# Fitting a helical minibinder to ribosomal protein uL10

How do you cover a long run of exposed hydrophobic side chains when charged groups sit at both ends of it? That is the problem posed by this site on large ribosomal subunit protein uL10 from Bacillota. A leucine-rich helical stretch ends near a lysine, and at its other end adjoins a patch mixing valine and methionine with lysine and glutamate.

Target sequence: MSAESIKLKEQQVAEYAEKFGKAKSVVLVDYRGLTVAEDTAMRNEMRKAGVEYKVVKNRLMARAFAAAGIPGFDVIEGPTAVAVSYDDAVAPSKIVVDTVKKTNDKIAVKGGVVEGKVMDANGIKTVATIPAKPVLVAQLLGMLQSPLRGLAVALSEIAKKKEA

Starting binder, 87 residues: GEEELEEEKMQIKMAMRMLRIKKKEDKRVKKAAKKAFKKLGGDEEVEEVREEFFKQLGLQLIIIDIILTILERELAKVEEAIEEANN

Folding the sequences together gives this model.
């Protein structure tokens, strides 16, 4: 590997590290399942929302996240695209999750970073549900409580059986 | 107009208050759950429920923090717009 090639890769890492450090939202996507028409439609929605969308090599992304001080992306499996927004914490998650639904799961969320918080696929799916209007906060809170209620009931039943 | 901005400010502040209350409740639930799970022991069935419970609770706390960060920025923008309208 030439000295010129090493310098170019270091510049790319620094470029993406700066992008990830400035971003309000970054979403990692397994994009392989889309038709050309579906991919074009998703890219158009990204462009309308000001979301940068690019296929990036996994080792470059991992180095860029580490250089930006963002943990948890040391190993990224499979071809990956990254959706980045500097202005909107929700838009990348919303567009990707909507595409997952519209295409019957042809693509998948791999995780991401939102407002400096590292998130897995389930976290990104939850971010996608954040309402644009603050008045809808009660709806969001209701959605967040349901899984905990189910787990609490299951736990209570286990505890009762063991104490009896 | 200014009336619409004041209404938006109030809605944001109310949403932030609701989220802060929920955050405090989740922290209390976290403490209580840690004590309850300590009493139940390390049985495999209990361990699976414990892991999922804290995973979901942790996600809620993170999502609340994200929403609060977003709303703090929106509130600042609305307050600046109101101040400019009053000058």
């Amino acid at each position: 590997m030439s000295a010129e090639s090493i310098k170019l890769k270091e510049q790319q890492v620094a470029e993406y590290a700066e992008k990830f450090g400035k971003a309000k939202s970054v979403v990692l996507v397994d994009y392989r399942g889309l038709t050309v028409a579906e991919d074009t439609a998703m890219r158009n929605e990204m462009r309308k929302a000001g979301v940068e969308y690019k296929v990036v090599k996994n080792r470059l992304m991992a180095r860029a996240f580490a250089a930006a001080g963002i943990p948890g992306f040391d190993v990224i499996e499979g071809p990956t695209a990254v959706a980045v927004s500097y202005d909107d914490a929700v838009a990348p998650s919303k567009i990707v999750v909507d595409t997952v639904k519209k295409t019957n799961d042809k693509i998948a969320v791999k995780g991401g970073v939102v407002e400096g918080k590292v998130m897995d696929a389930n976290g990104i799916k939850t971010v996608a549900t954040i309402p644009a209007k603050p008045v809808l906060v009660a709806q969001l809170l209701g959605m967040l409580q349901s899984p905990l209620r189910g787990l609490a009931v299951a736990l209570s039943e286990i505890a009762k059986k063991k104490e009896a | 107009g200014e009336e619409e901005l004041e209404e938006e400010k109030m809605q944001i502040k109310m949403a932030m208050r609701m989220l802060r209350i929920k955050k405090k409740e989740d922290k209390r639930v976290k403490k209580a759950a840690k004590k309850a799970f300590k009493k139940l022991g390390g049985d495999e069935e209990v361990e699976e429920v414990r892991e999922e419970f804290f995973k979901q609770l942790g996600l809620q706390l993170i999502i609340i923090d994200i929403i609060l960060t977003i709303l703090e920025r929106e509130l600042a923008k609305v307050e600046e717009a109101i101040e400019e309208a009053n000058n």

The binder lays its second helix along the site, with its first helix alongside. All structures and binding effects described here are computed predictions, not measurements. Each mutant is made from, and compared with, the best design so far, called the parent. Replacements are always in the binder.

## The middle of the site

With Phe53→Met/Ile63→Met, predicted binding is weaker, and the parent stays. Both positions are on helix 2, where Phe53 rests on target Leu148 and Leu151, and Ile63 on target Thr126 and Leu144. Methionine is also hydrophobic, but its flexible chain may fill these spaces less well than a ring or a branched side chain. The mutant cannot be placed reliably on the target, so its contacts are unknown, and neither replacement can be blamed alone.

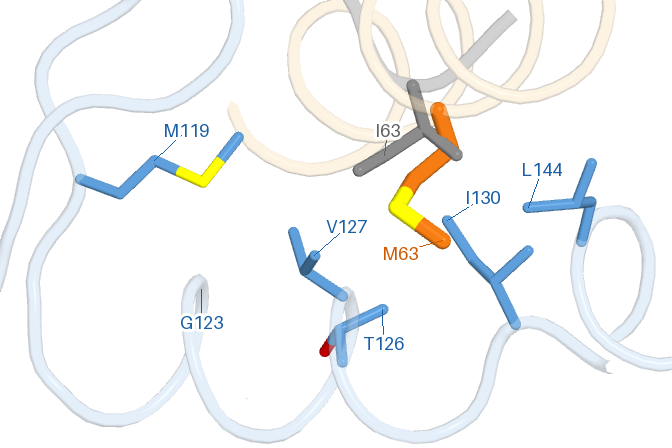
Ile63→Met near target Thr126, Val127, Ile130 and Leu144, with the old side chain in gray, the new one in orange and target residues in blue. In every panel, a dashed line is a polar contact in that particular model; a bond that most other predictions lack is treated as absent in the text.

Gln60→Val is predicted to stabilize the complex, and this mutant becomes the parent. The helix 2 glutamine touches target Leu144 and hydrogen-bonds to its backbone, whereas valine keeps only the nonpolar contact. Binder Leu19 and Ile64 now reach target Leu141, although binder Ile67 leaves target Leu140. Burying an amide costs it its bonds to water, so a compact hydrocarbon that lets its neighbors settle is plausibly worth more here than the hydrogen bond.

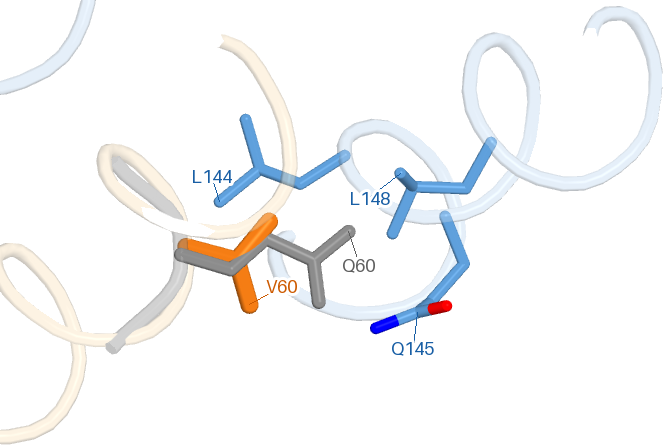
Gln60→Val beside target Leu144, Gln145 and Leu148.

The predicted effect of Asp26→Leu/Leu57→Val is negative, so neither is kept. Position 26 on helix 1 stays marginal, grazing target Gln145 as aspartate and target Leu148 as leucine. On helix 2, Val57 still meets target Leu148, but binder Phe53 loses that residue and binder Leu40 loses target Leu155. The shorter valine may disturb this hydrophobic cluster by more than the contacts gained elsewhere can repay.

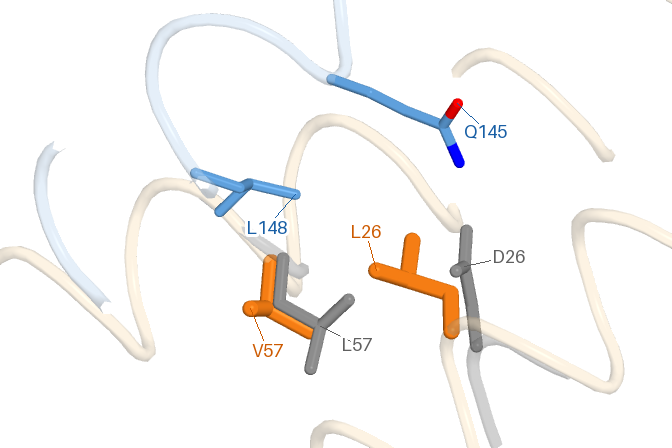
Leu57→Val and Asp26→Leu with target Gln145 and Leu148.

## Around target Pro134 and the strands

The modelled interface improves with Ala15→Met/Thr69→Asn, and both carry forward. On helix 1, Ala15 touches target Pro134, while the longer methionine extends to target Val135 and Val137. Position 69 on helix 2 lies against target Glu115 before and after. Binder Asp65 also gains target Lys117 and binder Ile67 gains target Val137, as binder Lys22 leaves target Leu141. Covering the valines is an appealing explanation, but the replacements are not tested separately.

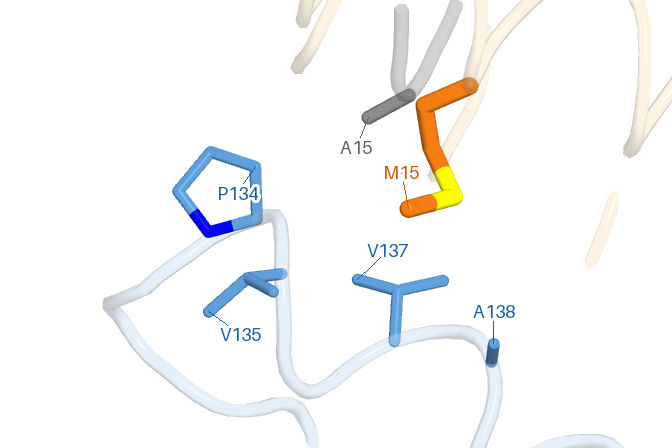
Ala15→Met alongside target Pro134, Val135, Val137 and Ala138.

Ile62→Val/Leu71→Gln, both on helix 2, gives stronger predicted binding and a new parent. Despite being smaller, Val62 keeps target Lys117 and adds target Met119. Gln71 gives up the leucine's contact with target Pro134 and finds no lasting partner, which a polar side chain can tolerate. Binder Met15 shifts from target Val135 to Pro134, and binder Ile63 picks up target Val127, while some packing on target Leu141 and Leu155 is lost. The benefit may come from this overall resettling.

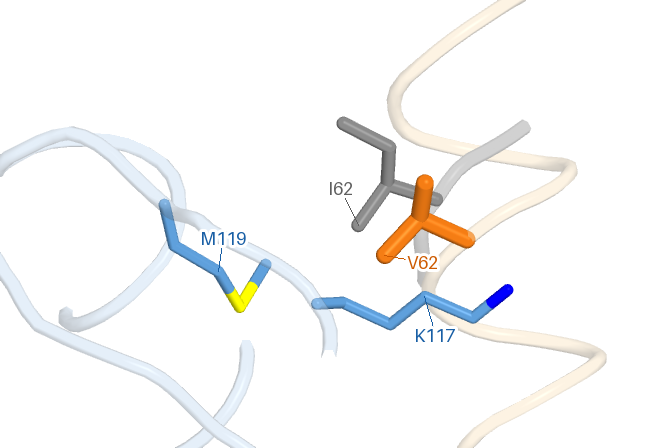
Ile62→Val next to target Lys117 and Met119.

## The hydrophobic stripe and its borders

Leu19→Lys/Phe53→Glu is far less likely to bind, by the model, and is discarded. In the parent, Leu19 on helix 1 only brushes target Val137 and Leu141, while Phe53 covers target Leu148 and Leu151. No trustworthy bound arrangement emerges for the mutant. Both replacements would bring a charge toward hydrocarbon, which offers nothing in exchange for lost hydration, and that is the likely trouble.

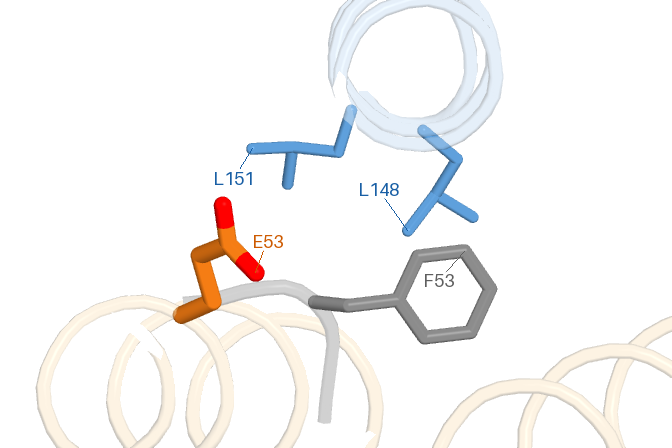
Phe53→Glu, superimposed on the parent's pose, with target Leu148 and Leu151.

Glu45→Lys/Ile70→Leu is predicted to destabilize the complex severely, leaving the parent in place. These residues lie far apart on helix 2, with Glu45 against target Ile158 and Ile70 against target Ala89. Lysine might be repelled by nearby target Lys162, and leucine's different branching might suit the target loop poorly. Both ideas are tentative, because the mutant's position is too uncertain to read contacts from.

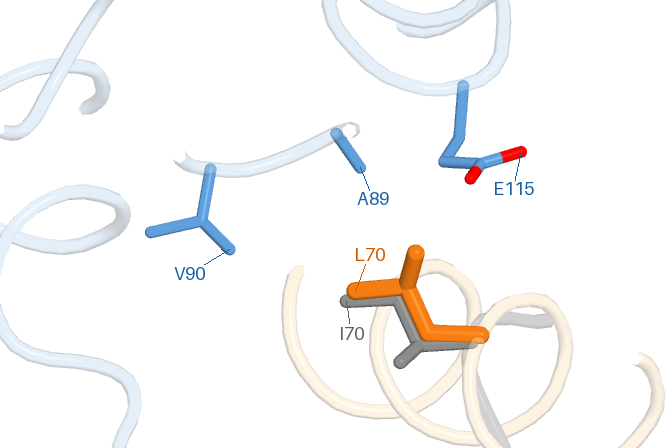
Ile70→Leu, overlaid on the parent's pose, near target Ala89, Val90 and Glu115.

Gln56→Glu leaves predicted binding essentially unchanged and is not adopted. This helix 2 glutamine hydrogen-bonds to the backbone of target Leu144 and lies against target Pro147 and Leu148. Glutamate, whose charged side chain has no hydrogen to donate, retains only the Leu148 contact. Binder Lys22 also loses its hydrogen bond to target Gln145, while binder Val49 regains target Leu155. Either those bonds contribute little or the recovered packing offsets them.

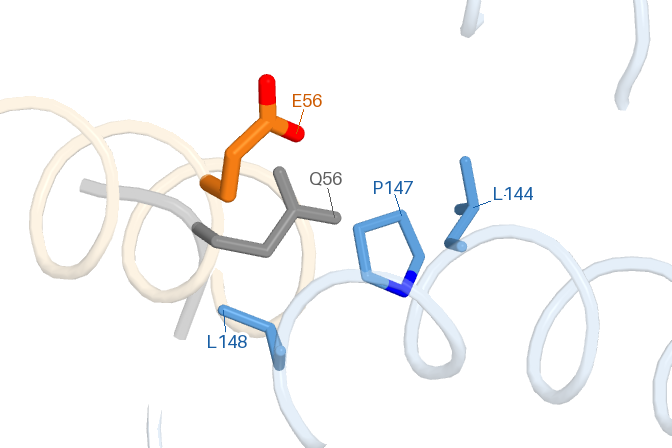
Gln56→Glu with target Leu144, Pro147 and Leu148.

For Ile12→Leu, the predicted effect is positive, and the mutant takes over as parent. Isoleucine at this helix 1 position has no consistent contact with the target, whereas leucine sits against target Pro134. Leucine branches farther from the backbone, which probably brings its methyl groups within reach of the proline ring. Elsewhere, binder Ile66 gains target Lys117, and target Gln145 loses its hydrogen bond with binder Lys22 and its contact with binder Val60.

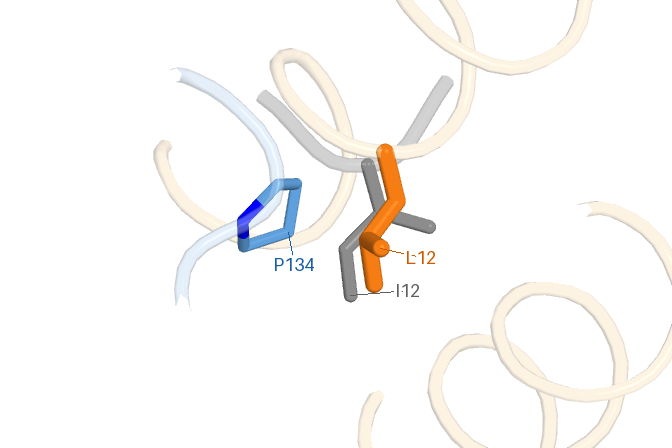
Ile12→Leu and target Pro134.

## From the target's C-terminal helix to its strands

The modelled interface deteriorates sharply with Val49→Phe/Arg73→Gln, so this helix 2 pair is dropped. Phe49 keeps the valine's partners, target Leu151 and Leu155, and adds target Ala154 and Ile158. Gln73 removes a positive charge from beside target Lys24, but hardly reaches that residue and forfeits the salt bridge to target Glu115. Among other shifts, binder Glu45 loses target Ile158 and binder Gln56 loses its bond to target Leu144, while binder Lys55 pairs with target Asp120. The ring may crowd its neighbors, the arginine's bridge may matter, or both.

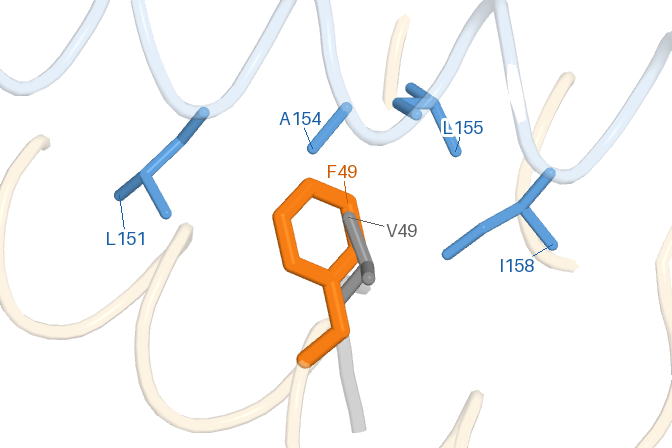
Val49→Phe among target Leu151, Ala154, Leu155 and Ile158.

Phe53→Leu/Asn69→Ile makes predicted binding much weaker, and the parent is retained. Leu53 holds target Leu151 but no longer spans to Leu148, while Ile69 meets target Glu115 as asparagine does. Binder Val49 slides from target Leu151 to Ile158, and binder Gln56 again loses its hydrogen bond. Together with the methionine and glutamate results, this suggests that position 53 needs the breadth of a ring, although each of those mutants carries a second replacement.

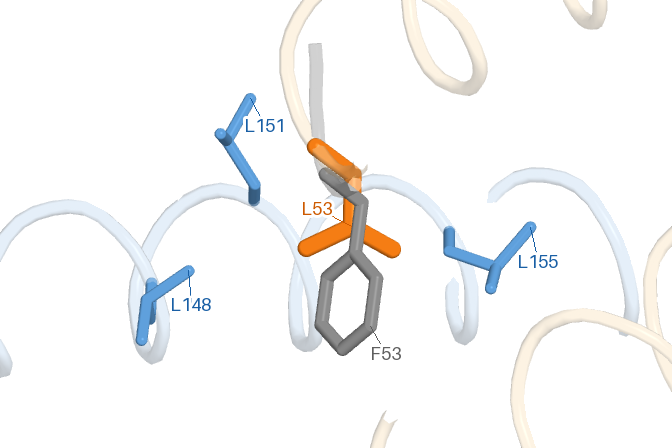
Phe53→Leu facing target Leu148, Leu151 and Leu155.

On its own, Ile66→Arg has a strongly negative predicted effect and is rejected. The helix 2 isoleucine nestles among target Val114, Glu115, Lys117 and Met119, while the mutant has no dependable placement. A nearby glutamate can make arginine look attractive, but this patch probably acts as a nonpolar pocket, lined partly by the carbon stems of its charged residues. A long cation would be hard to accommodate there.

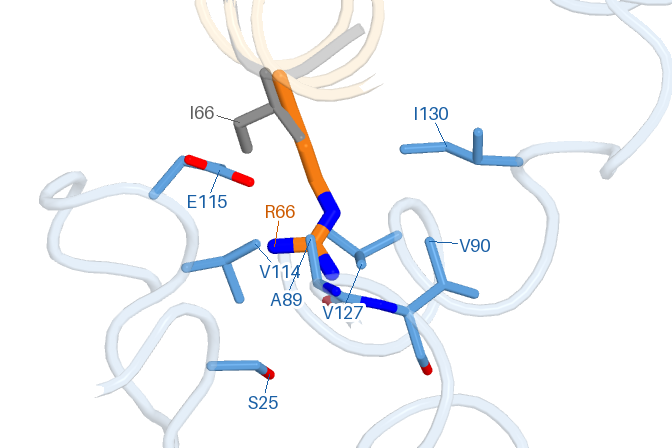
Ile66→Arg, placed on the parent's pose, with target Ala89, Val90, Val114, Glu115, Val127 and Ile130.

## The ends and flanks of the interface

By the model, Leu40→Val/Arg73→Glu is much less likely to bind, and neither replacement is kept. Near the end of helix 1, Leu40 contacts target Leu155 and Ala159 and makes a backbone hydrogen bond to target Lys162. Valine touches target Leu155 and Lys162 but loses Ala159 and the bond. Glu73 forms a salt bridge with target Lys24 while sitting close to the like charge of target Glu115, reversing the arginine's situation. Binder Asp65 also loses its packing against target Lys117. Shorter reach at 40 or a poorer charge arrangement at 73 could be responsible.

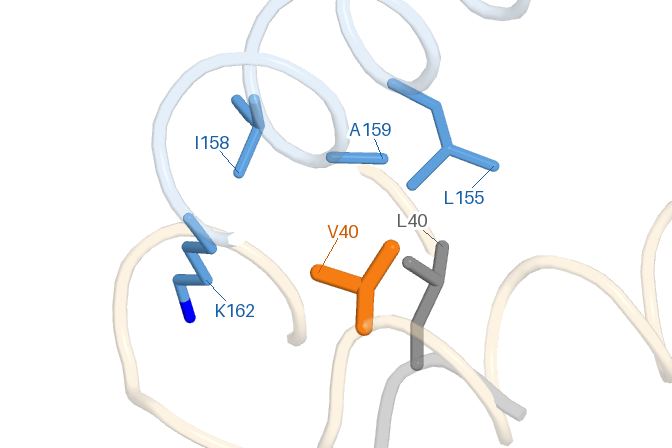
Leu40→Val near target Leu155, Ile158, Ala159 and Lys162.

With Glu52→Lys/Ile64→Val on helix 2, the predicted effect is about neutral, and the parent stands. Either residue at 52 leans on target Leu151, presumably through its methylene groups, which would explain the tolerance of a charge reversal. Val64 only skims target Leu141, where isoleucine makes full contact, but binder Lys22 moves onto that leucine and may compensate. Binder Ile66 loses target Lys117.

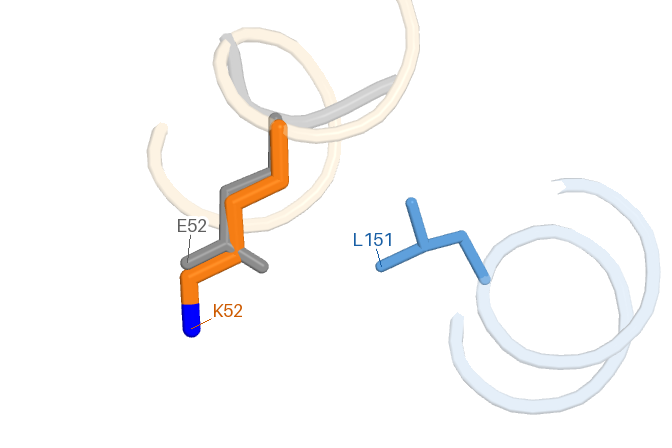
Glu52→Lys beside target Leu151.

Leu19→His is predicted to destabilize the complex and is not carried forward. Both side chains make only glancing contact with target Val137 and Leu141, so the direct contacts do not explain the result. Binder Met15 loses target Val137 and binder Ile66 loses target Lys117, though binder Lys22 bonds to target Gln145 and binder Ile67 reaches target Leu141. Leucine may support the surrounding nonpolar packing, which would also fit the earlier lysine mutant.

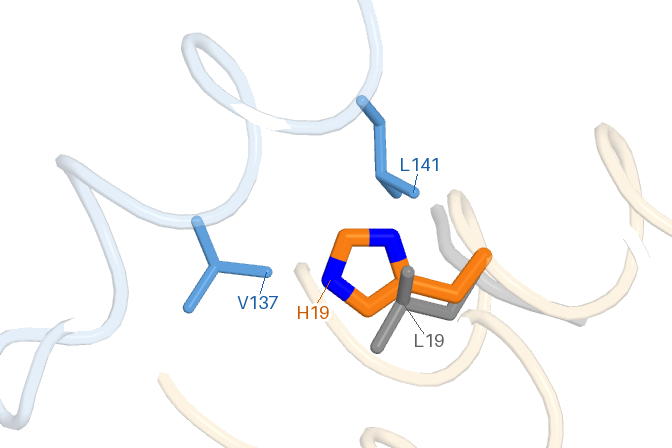
Leu19→His with target Val137 and Leu141.

## The interface as a whole

The best design is the parent carrying Ile12→Leu/Ala15→Met/Gln60→Val/Ile62→Val/Thr69→Asn/Leu71→Gln. Its predicted binding is far stronger than that of the starting binder, and its interface is modelled with confidence.

Final sequence: GEEELEEEKMQLKMMMRMLRIKKKEDKRVKKAAKKAFKKLGGDEEVEEVREEFFKQLGLVLVIIDIILNIQERELAKVEEAIEEANN

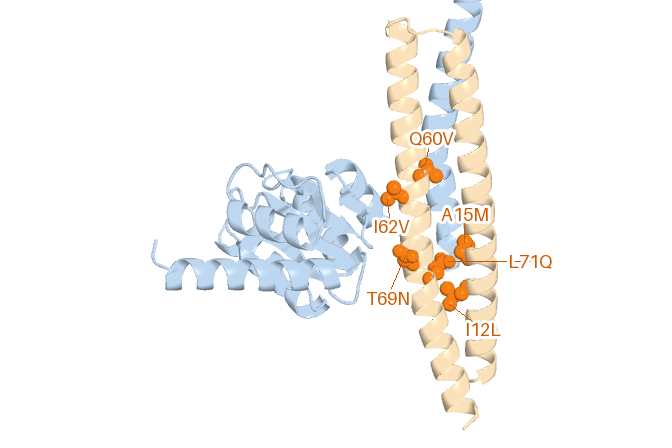
The whole final complex, with the target in pale blue, the binder in pale orange and the side chains that differ from the start as orange spheres.

The predictions favor continuous nonpolar cover over the target's leucines. Binder Phe37, Leu40 and Val49 surround target Leu155, binder Phe53 and Leu57 meet target Leu148, and binder Val60 and Ile63 meet target Leu144. Single replacements give the clearest evidence, supporting valine over glutamine at 60, leucine at 12 to reach target Pro134, isoleucine over arginine at 66 against the strands, and leucine over histidine at 19.

Paired replacements suggest, less firmly, an aromatic ring at binder position 53, methionine at 15, valine at 62, leucines at 40 and 57, and arginine at 73 opposite target Glu115. Binder positions 52 and 56 appear to tolerate a change of charge. The predictions argue against pointing charges into the hydrophobic patches, shortening the side chains at 40, 53 and 57, and assuming that a bulkier residue will help simply because it touches more of the target.